Biochemist: The target is a COQ9 C-terminal domain-containing protein from Alphaproteobacteria.

Target sequence: MKNYSKKNIILEKLEKQLCDLSINDNNLDFYLTKCKISKEDFYSFFPKKIDSLSKFYFEKTYTLAFKSTKAKLIREKSISKKTNLIVIAFLKSFFKNSNLSIFFINYIFFKPFLFSKIIYKIASNIWYDIGDKSIDFNYYTKRLILYNIIKNSFFYWRKNLDLDATLVFTQDQINLFGKLGKYKSIGKSRLKEKFSFILQRKNI

Starting minibinder: DDDDDEEDRPFYYFVDLMSDGLLAIFFPGSSVTKEIKRKLRIFESQIDDLFAEELREPIREIIRRILRLLDEAEEEDE

Predicted starting complex, target first:
Amino acid sequence: MKNYSKKNIILEKLEKQLCDLSINDNNLDFYLTKCKISKEDFYSFFPKKIDSLSKFYFEKTYTLAFKSTKAKLIREKSISKKTNLIVIAFLKSFFKNSNLSIFFINYIFFKPFLFSKIIYKIASNIWYDIGDKSIDFNYYTKRLILYNIIKNSFFYWRKNLDLDATLVFTQDQINLFGKLGKYKSIGKSRLKEKFSFILQRKNI
Amino acid sequence: DDDDDEEDRPFYYFVDLMSDGLLAIFFPGSSVTKEIKRKLRIFESQIDDLFAEELREPIREIIRRILRLLDEAEEEDE
Repeated sequence: MKNYSKKNIILEKLEKQLCDLSINDNNLDFYLTKCKISKEDFYSFFPKKIDSLSKFYFEKTYTLAFKSTKAKLIREKSISKKTNLIVIAFLKSFFKNSNLSIFFINYIFFKPFLFSKIIYKIASNIWYDIGDKSIDFNYYTKRLILYNIIKNSFFYWRKNLDLDATLVFTQDQINLFGKLGKYKSIGKSRLKEKFSFILQRKNI
Repeated sequence: DDDDDEEDRPFYYFVDLMSDGLLAIFFPGSSVTKEIKRKLRIFESQIDDLFAEELREPIREIIRRILRLLDEAEEEDE
């Protein structure tokens, strides 16, 4: 808890420079000095520089979203509805600070290993926090499906910068991918257009 | 934890490959589906070299399920 507060203060001190898209790993030490952040403290908390900041920002955003929905999650009996509640809350929380979120999305966009690691961890945390204690063969499948939904939602948002449209797209994905192997024909044509940027990215 | 990135690379390659598989199940195209199946079969052959014993069968089963769903998606599209 004490280390979380110190990490958050560092992120807050850097927020303007991050939102201005000025910071990278090469000039980080300059901005640490400018923002009066101890380099020793920074590197003890964020040893991989902006990679570590990215992980913390996503984890912080998820933690805040989970806290804000916890009472509703406890009362909800349906796993599907719980999943919907927490995913929507996370996306809303993430996009509320759109400039800072744009920085970190753009940062991880060209780092596929880091991106996959961060988003998979969010998917895994969601299943854990909903109360899913399963360790059977569905353990990985549930996380992979949710990883895909969250990843595509971030790509859609990055392209369109439209929260409401992104939330609709997220709902469409939950309906489509949540019934894997069962629900193949209806609505696919309309969703293909929403996936066009994502499908094109796979061919680059 | 950040220093473990290289040991985790096969798992996150698998995660991204599965995302490609899901897209191809629901939006099939003959050349894309063939390429994803090829990558899945190559990756399946490497599981014993890439993963600890407890992960091998869960990952192998998922790959086989996705391959079957890709086959079913191709049949419906034809």

Structural biologist: Every structure and binding outcome here is computed rather than measured.

Biochemist: Say we put Y12F and F26P into the binder. Predicted gain, loss, or no real change?

Structural biologist: A large loss. Binder F12 keeps the tyrosine's contacts with target F113, S116, K117 and Y120, but lacks its hydroxyl. P26 trades target L176, F177 and L180 for L191, K192 and F195, and proline may strain helix 1. Either edit could be responsible.

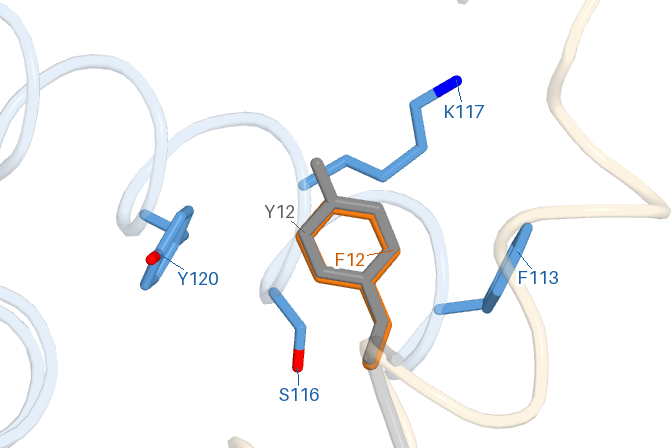
Binder Y12F beside target F113, S116, K117 and Y120, with the old side chain gray, the new one orange and target residues blue. Throughout, dashed lines are the polar contacts of just the one model drawn; the text counts only contacts that most of the models share.

Biochemist: Is the D8F, R9M, S19H, E61V variant predicted to bind less or more avidly than the running best?

Structural biologist: Far less avidly, with no reliable placement on the target. Originally, binder D8 forms a salt bridge with target K117, R9 meets F113, S19 hydrogen-bonds to N148 and K151, and E61 meets F137. Phenylalanine cannot keep that bridge, and histidine may crowd the serine's site.

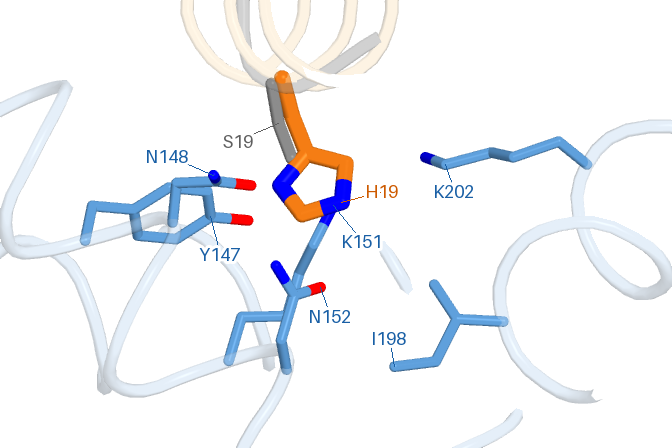
Binder S19H, laid onto the earlier pose, near target Y147, N148 and K151.

Biochemist: After F14W, D16A, M18Q and P58R, does predicted binding go down?

Structural biologist: Yes, sharply, and the pose becomes uncertain. Alanine cannot reproduce binder D16's salt bridges to target K151 and K202. The other edits alter nonpolar contacts, binder F14 and M18 against target L144 and P58 against Y140, so several causes are plausible.

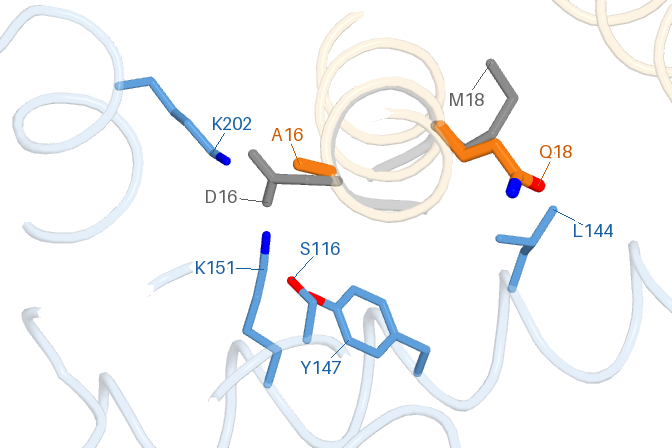
Binder D16A and M18Q, laid onto the earlier pose, near target L144, K151 and K202.

Biochemist: Would I regret ordering Y12E with L69F, going by the predictions?

Structural biologist: Probably; binding gets much worse, with no dependable pose. Glutamate removes the binder ring lying among target F113, S116, K117 and Y120, while phenylalanine adds bulk where binder L69 meets target L180. I suspect the lost ring, but it isn't isolated.

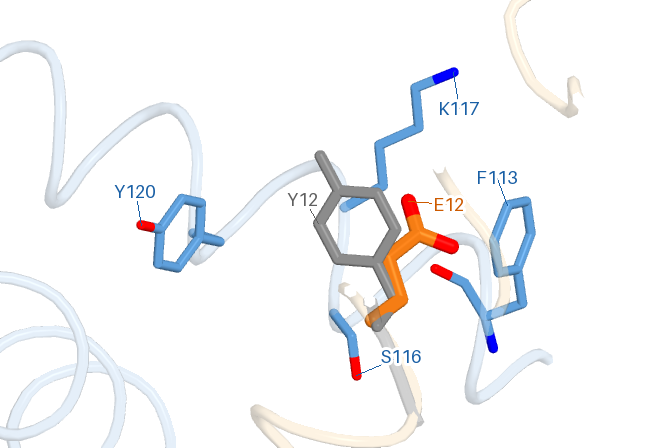
Binder Y12E, laid onto the earlier pose, near target F113, K117 and Y120.

Biochemist: Describe how the S19Q, E57F variant is predicted to bind compared with the running best.

Structural biologist: Much more weakly. Binder Q19 hydrogen-bonds to target K151 and N152, giving up serine's bond to N148 and contact with Y147. Binder position 57 has no lasting contact either way. Together with S19H, this suggests position 19 needs a small side chain.

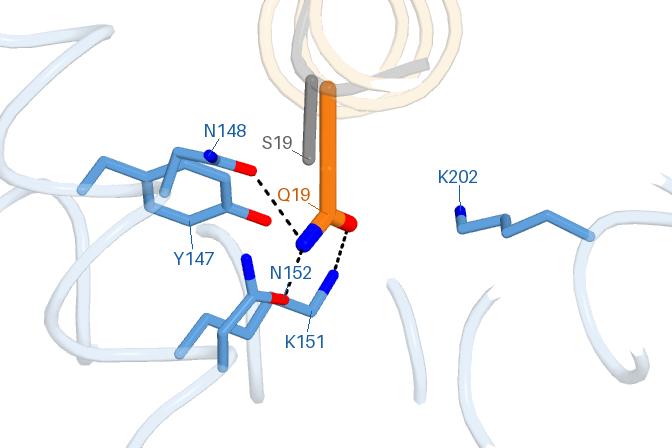
Binder S19Q among target Y147, N148, K151 and N152.

Biochemist: How is predicted binding affected by F11H, Y12L, L23M and E57K?

Structural biologist: Very negatively, and no trustworthy complex emerges. Binder F11 normally rests against target Y120 and Y140, Y12 against F113 and Y120, and L23 against F195 and L199. Changing both neighboring rings may undo an aromatic cluster, though the other edits could contribute.

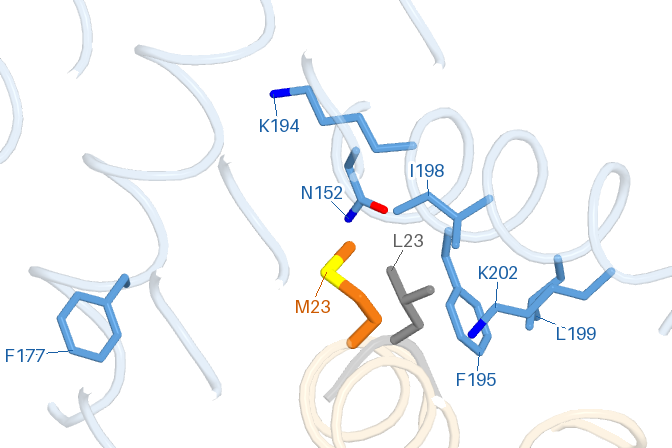
Binder L23M near target F195, I198 and L199.

Biochemist: Say we introduce E57P and R65H. Predicted gain, loss, or no real change?

Structural biologist: A gain, and both carry forward into the new running best. Their own contacts don't explain it: binder position 57 stays clear of the target, and H65 grazes target L180 where arginine grazed T141 and L180. The benefit may be indirect. Binder D16 swaps its bridge to target K151 for a hydrogen bond to Y147, and binder L23 gains target N152 and I198.

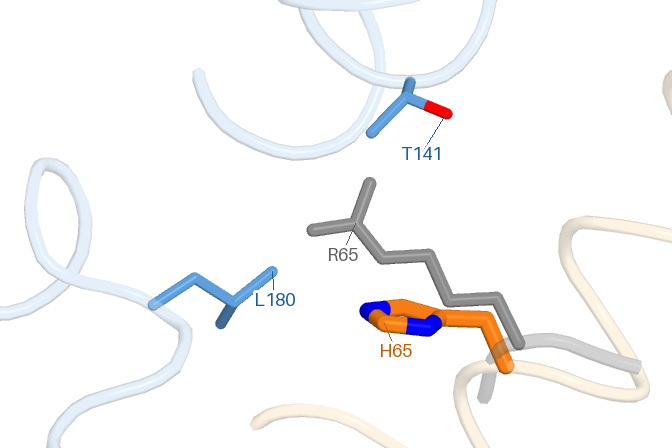
Binder R65H near target T141 and L180.

Biochemist: With D2N, D8Y, A24L and L69Q, is binding expected to be less or more avid?

Structural biologist: Far less avid. Binder position 2 withdraws from target K48, position 8 loses its bridge to K117, and position 69 leaves L180. Binder L24 only brushes target L199, as alanine did. Removing acids beside lysines is one plausible cost.

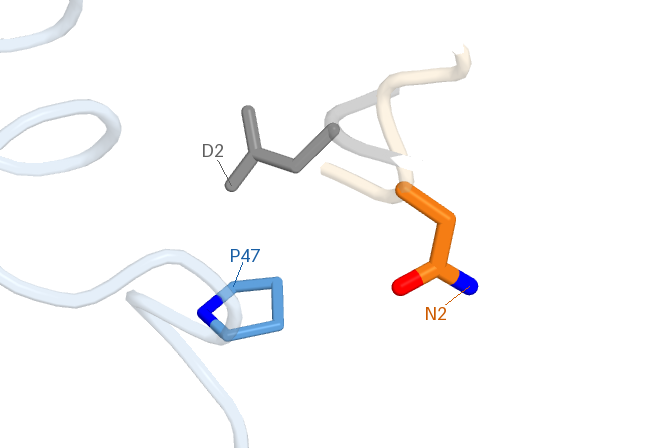
Binder D2N near target P47, with the old binder laid onto the new pose.

Biochemist: Does modelled binding drop after D8E and I66F?

Structural biologist: Yes, steeply, leaving no credible pose. Binder E8 retains the charge that pairs with target K117. Binder I66, in helix 3, has no stable target contact, so a larger ring there might disturb the binder's own fold.

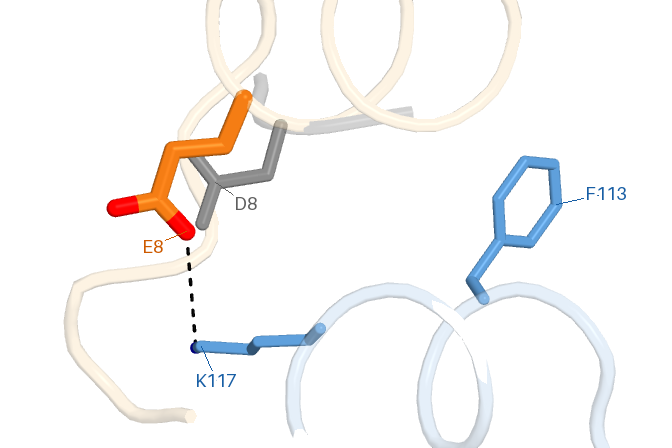
Binder D8E near target F113 and K117.

Biochemist: Would the predictions make me regret R56Q with I66F?

Structural biologist: Probably; binding is much worse and the placement again unreliable. Neither original binder residue holds the target, so contacts don't explain it. I66F is common to this variant and the previous one, making it the likelier cause.

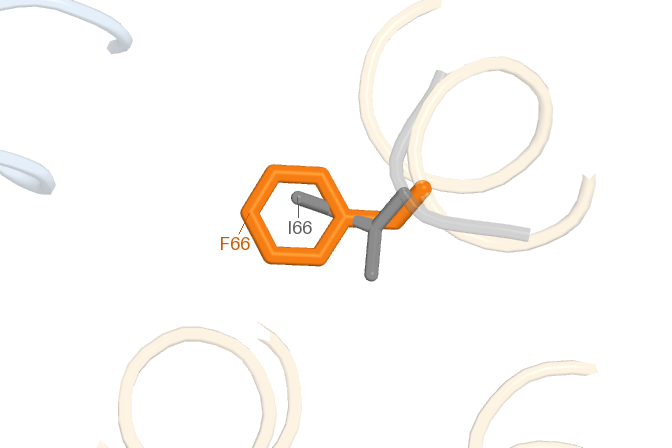
Binder I66F, laid onto the earlier pose, with no target residue close enough to draw.

Biochemist: Describe the expected binding of F26M with E76R against the running best.

Structural biologist: Much weaker, without a convincing pose. Binder F26 sits against target L176, F177, S189 and F195, where flexible methionine may fit less well. E76R also puts a positive binder charge near target K184, which glutamate only skims. I can't separate these effects.

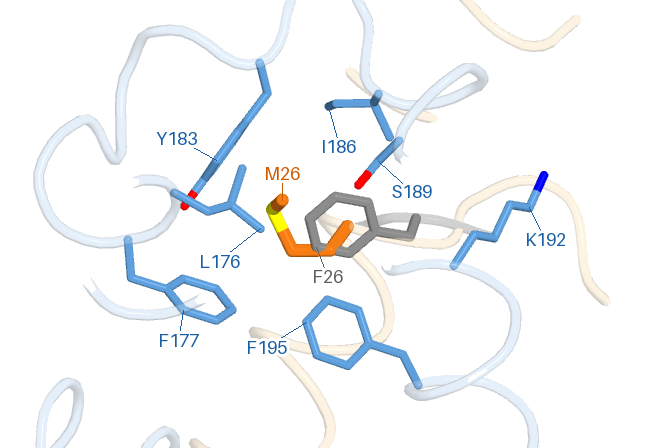
Binder F26M, laid onto the earlier pose, near target L176, F177 and F195.

Biochemist: How do L23N and E76A affect predicted binding?

Structural biologist: They don't, really, so neither is kept. Binder N23 gives up leucine's nonpolar contacts with target F195, I198 and L199 but hydrogen-bonds to N148 and N152, perhaps an even exchange. Binder A76 loses only a glancing contact with target K184.

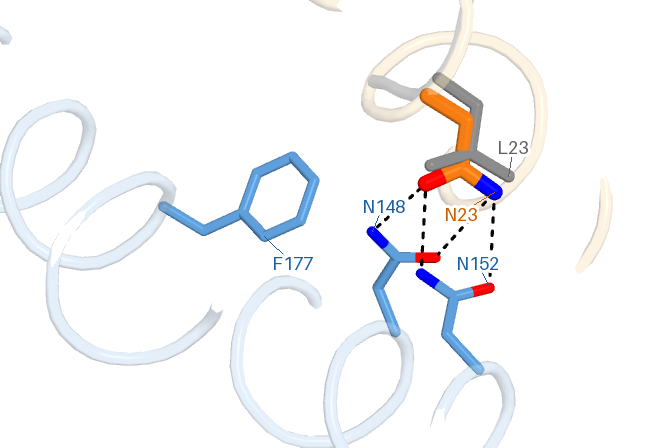
Binder L23N near target N148 and N152, with the old binder laid onto the new pose.

Biochemist: Suppose we make D1P, D16E, L22E and F27A. Predicted gain, loss, or no real change?

Structural biologist: A large loss, in a different pose. Binder position 16 leaves target Y147 and K202 for L176 and L180. Position 22 loses target I145 and N148, and position 27 loses K192, F195, S196 and L199; position 1 stays unengaged. Charging one hydrophobic anchor and truncating another may dislodge the binder.

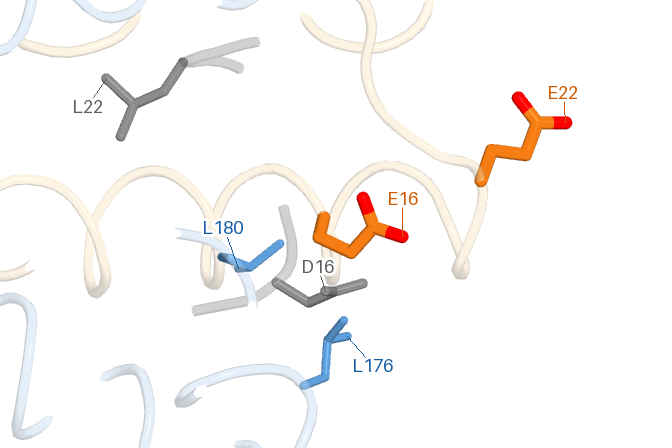
Binder D16E and L22E with target L176 and L180, the old binder laid onto the new pose.

Biochemist: Should D2Y with D5I bind less or more avidly in the prediction?

Structural biologist: Far less avidly. The pose shifts, binder position 2 leaves target P47 and K48, and position 5 loses F113 and its bridges to K48 and K117. This lysine-rich patch seems to prefer acidic partners.

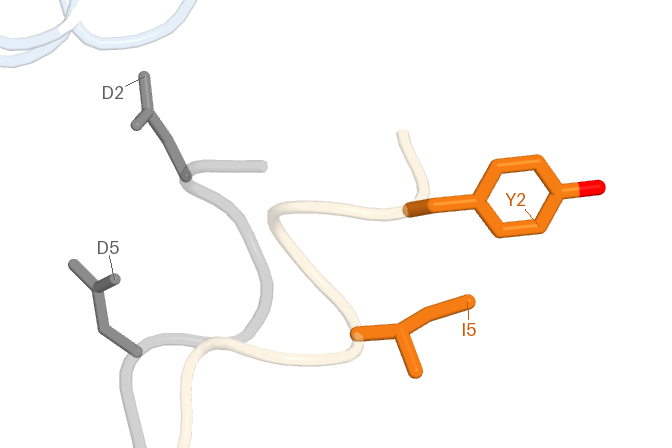
Binder D2Y and D5I, the old binder laid onto the new pose, with no target residue close enough to draw.

Biochemist: After D1E and D4M, does computed binding fall?

Structural biologist: Yes, a long way. Binder D4 only grazes target K117, and neither replacement engages the target. Yet the pose shifts and binder D8 loses its bridge to K117. Reduced negative charge could matter, but the edited residues' contacts explain little.

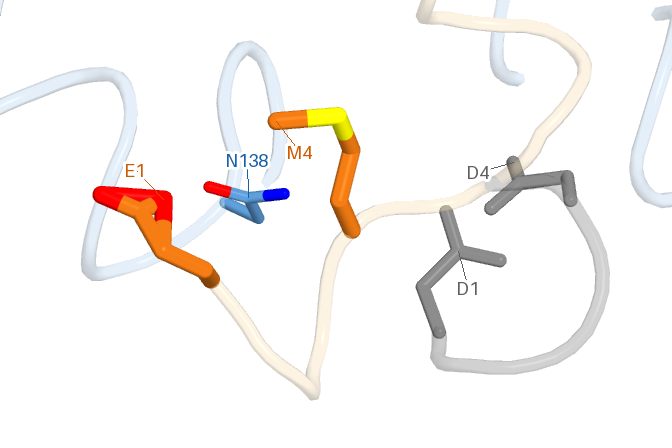
Binder D4M and D1E with target N138, the old binder laid onto the new pose.

Biochemist: Is D2E with F14Y an order I'd regret, on predicted binding?

Structural biologist: Not really; binding is about unchanged, and the running best stays. Binder E2 leaves target P47 and K48, and Y14 leaves L144, while binder D16 regains its bridge to target K151. Those lost contacts look dispensable here, perhaps because charge and ring are preserved.

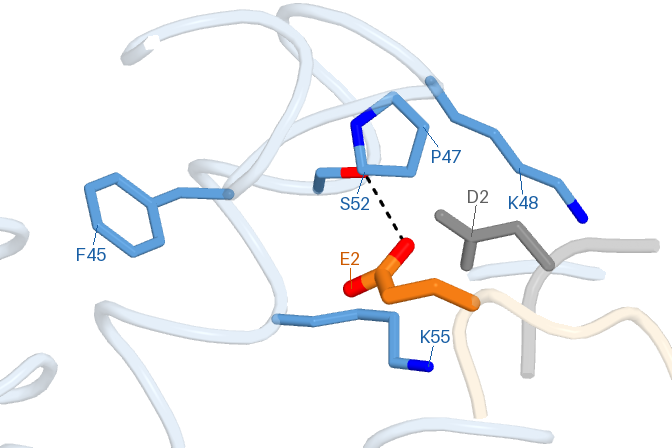
Binder D2E near target P47, K48 and K55.

Biochemist: Describe how the D8E, L23N, E54K, I59F variant is modelled to bind against the running best.

Structural biologist: More tightly, and all four edits carry forward. Binder E8 keeps the bridge to target K117 and adds F113. N23 hydrogen-bonds to target N148 and N152 while retaining leucine's contacts with F195 and L199. Binder F59 newly reaches target Y140, a plausible aromatic pairing, while position 54 still makes no lasting contact. No edit earns the credit alone, and L23N was in a neutral variant earlier.

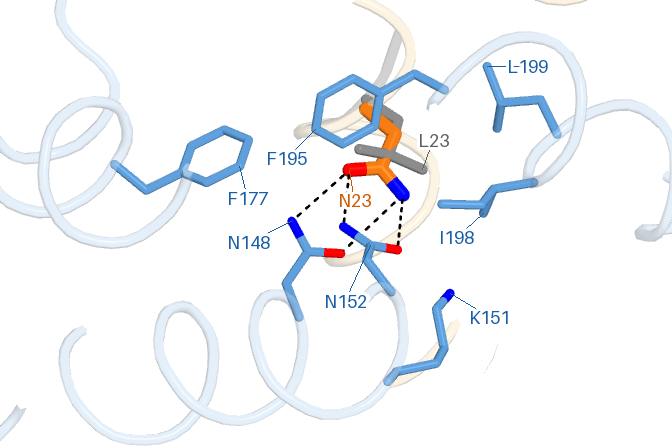
Binder L23N among target N148, N152, F195 and L199.

Biochemist: How's predicted binding affected by D5E and F26P?

Structural biologist: Hardly at all, and they aren't kept. Binder E5 loses target K48, F113 and K117. Binder P26 keeps target F195 but loses L176, K188, L191 and K192. The contacts don't explain this tolerance. It casts suspicion on Y12F in the first variant, although the background differs.

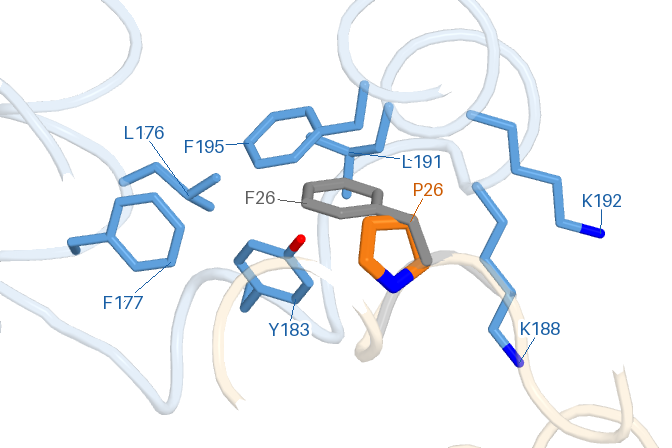
Binder F26P near target L176, L191, K192 and F195.

Biochemist: Which design is best overall?

Structural biologist: The one carrying D8E, L23N, E54K, E57P, I59F and R65H. It is predicted to bind far better than the start, with a confidently modelled interface.

Final sequence: DDDDDEEERPFYYFVDLMSDGLNAIFFPGSSVTKEIKRKLRIFESQIDDLFAEKLRPPFREIIRHILRLLDEAEEEDE

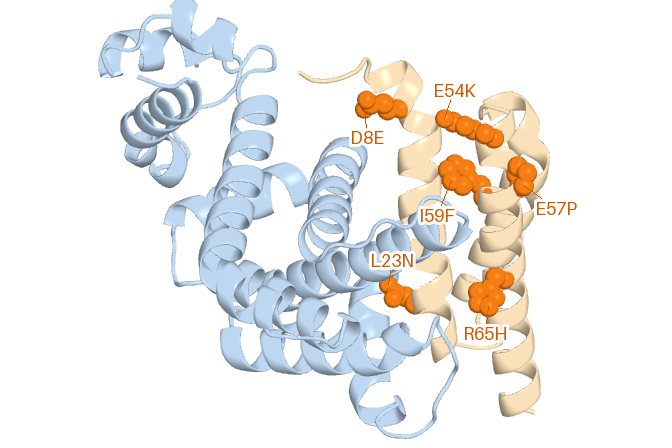
The final complex, target pale blue and binder pale orange, with side chains that differ from the start as orange spheres.

Biochemist: What does this target want from a binder?

Structural biologist: The predictions favor a helix 1 that matches alternating nonpolar and polar patches, though grouped edits leave individual preferences tentative. Binder F11 and Y12 supply rings for target F113, Y120 and Y140. Hydrophobic V15, M18 and L22 cover target L144 and I145, while F26 and F27 lie around target F195, with position 26 tolerating proline in one setting.

Acids at binder positions 5, 8, 16 and 20 complement target K48, K117, K151 and K202. Small, polar binder S19 suits target N148 and K151, and position 23 accepts leucine or a hydrogen-bonding asparagine. From helix 3, binder F59 and I62 add nonpolar contact with target Y140, and H65 hydrogen-bonds to the backbone of target L180.

The predictions argue against stripping acids from the binder's N-terminus, replacing Y12, enlarging S19, disrupting L22 and F27 together, or putting phenylalanine at position 66.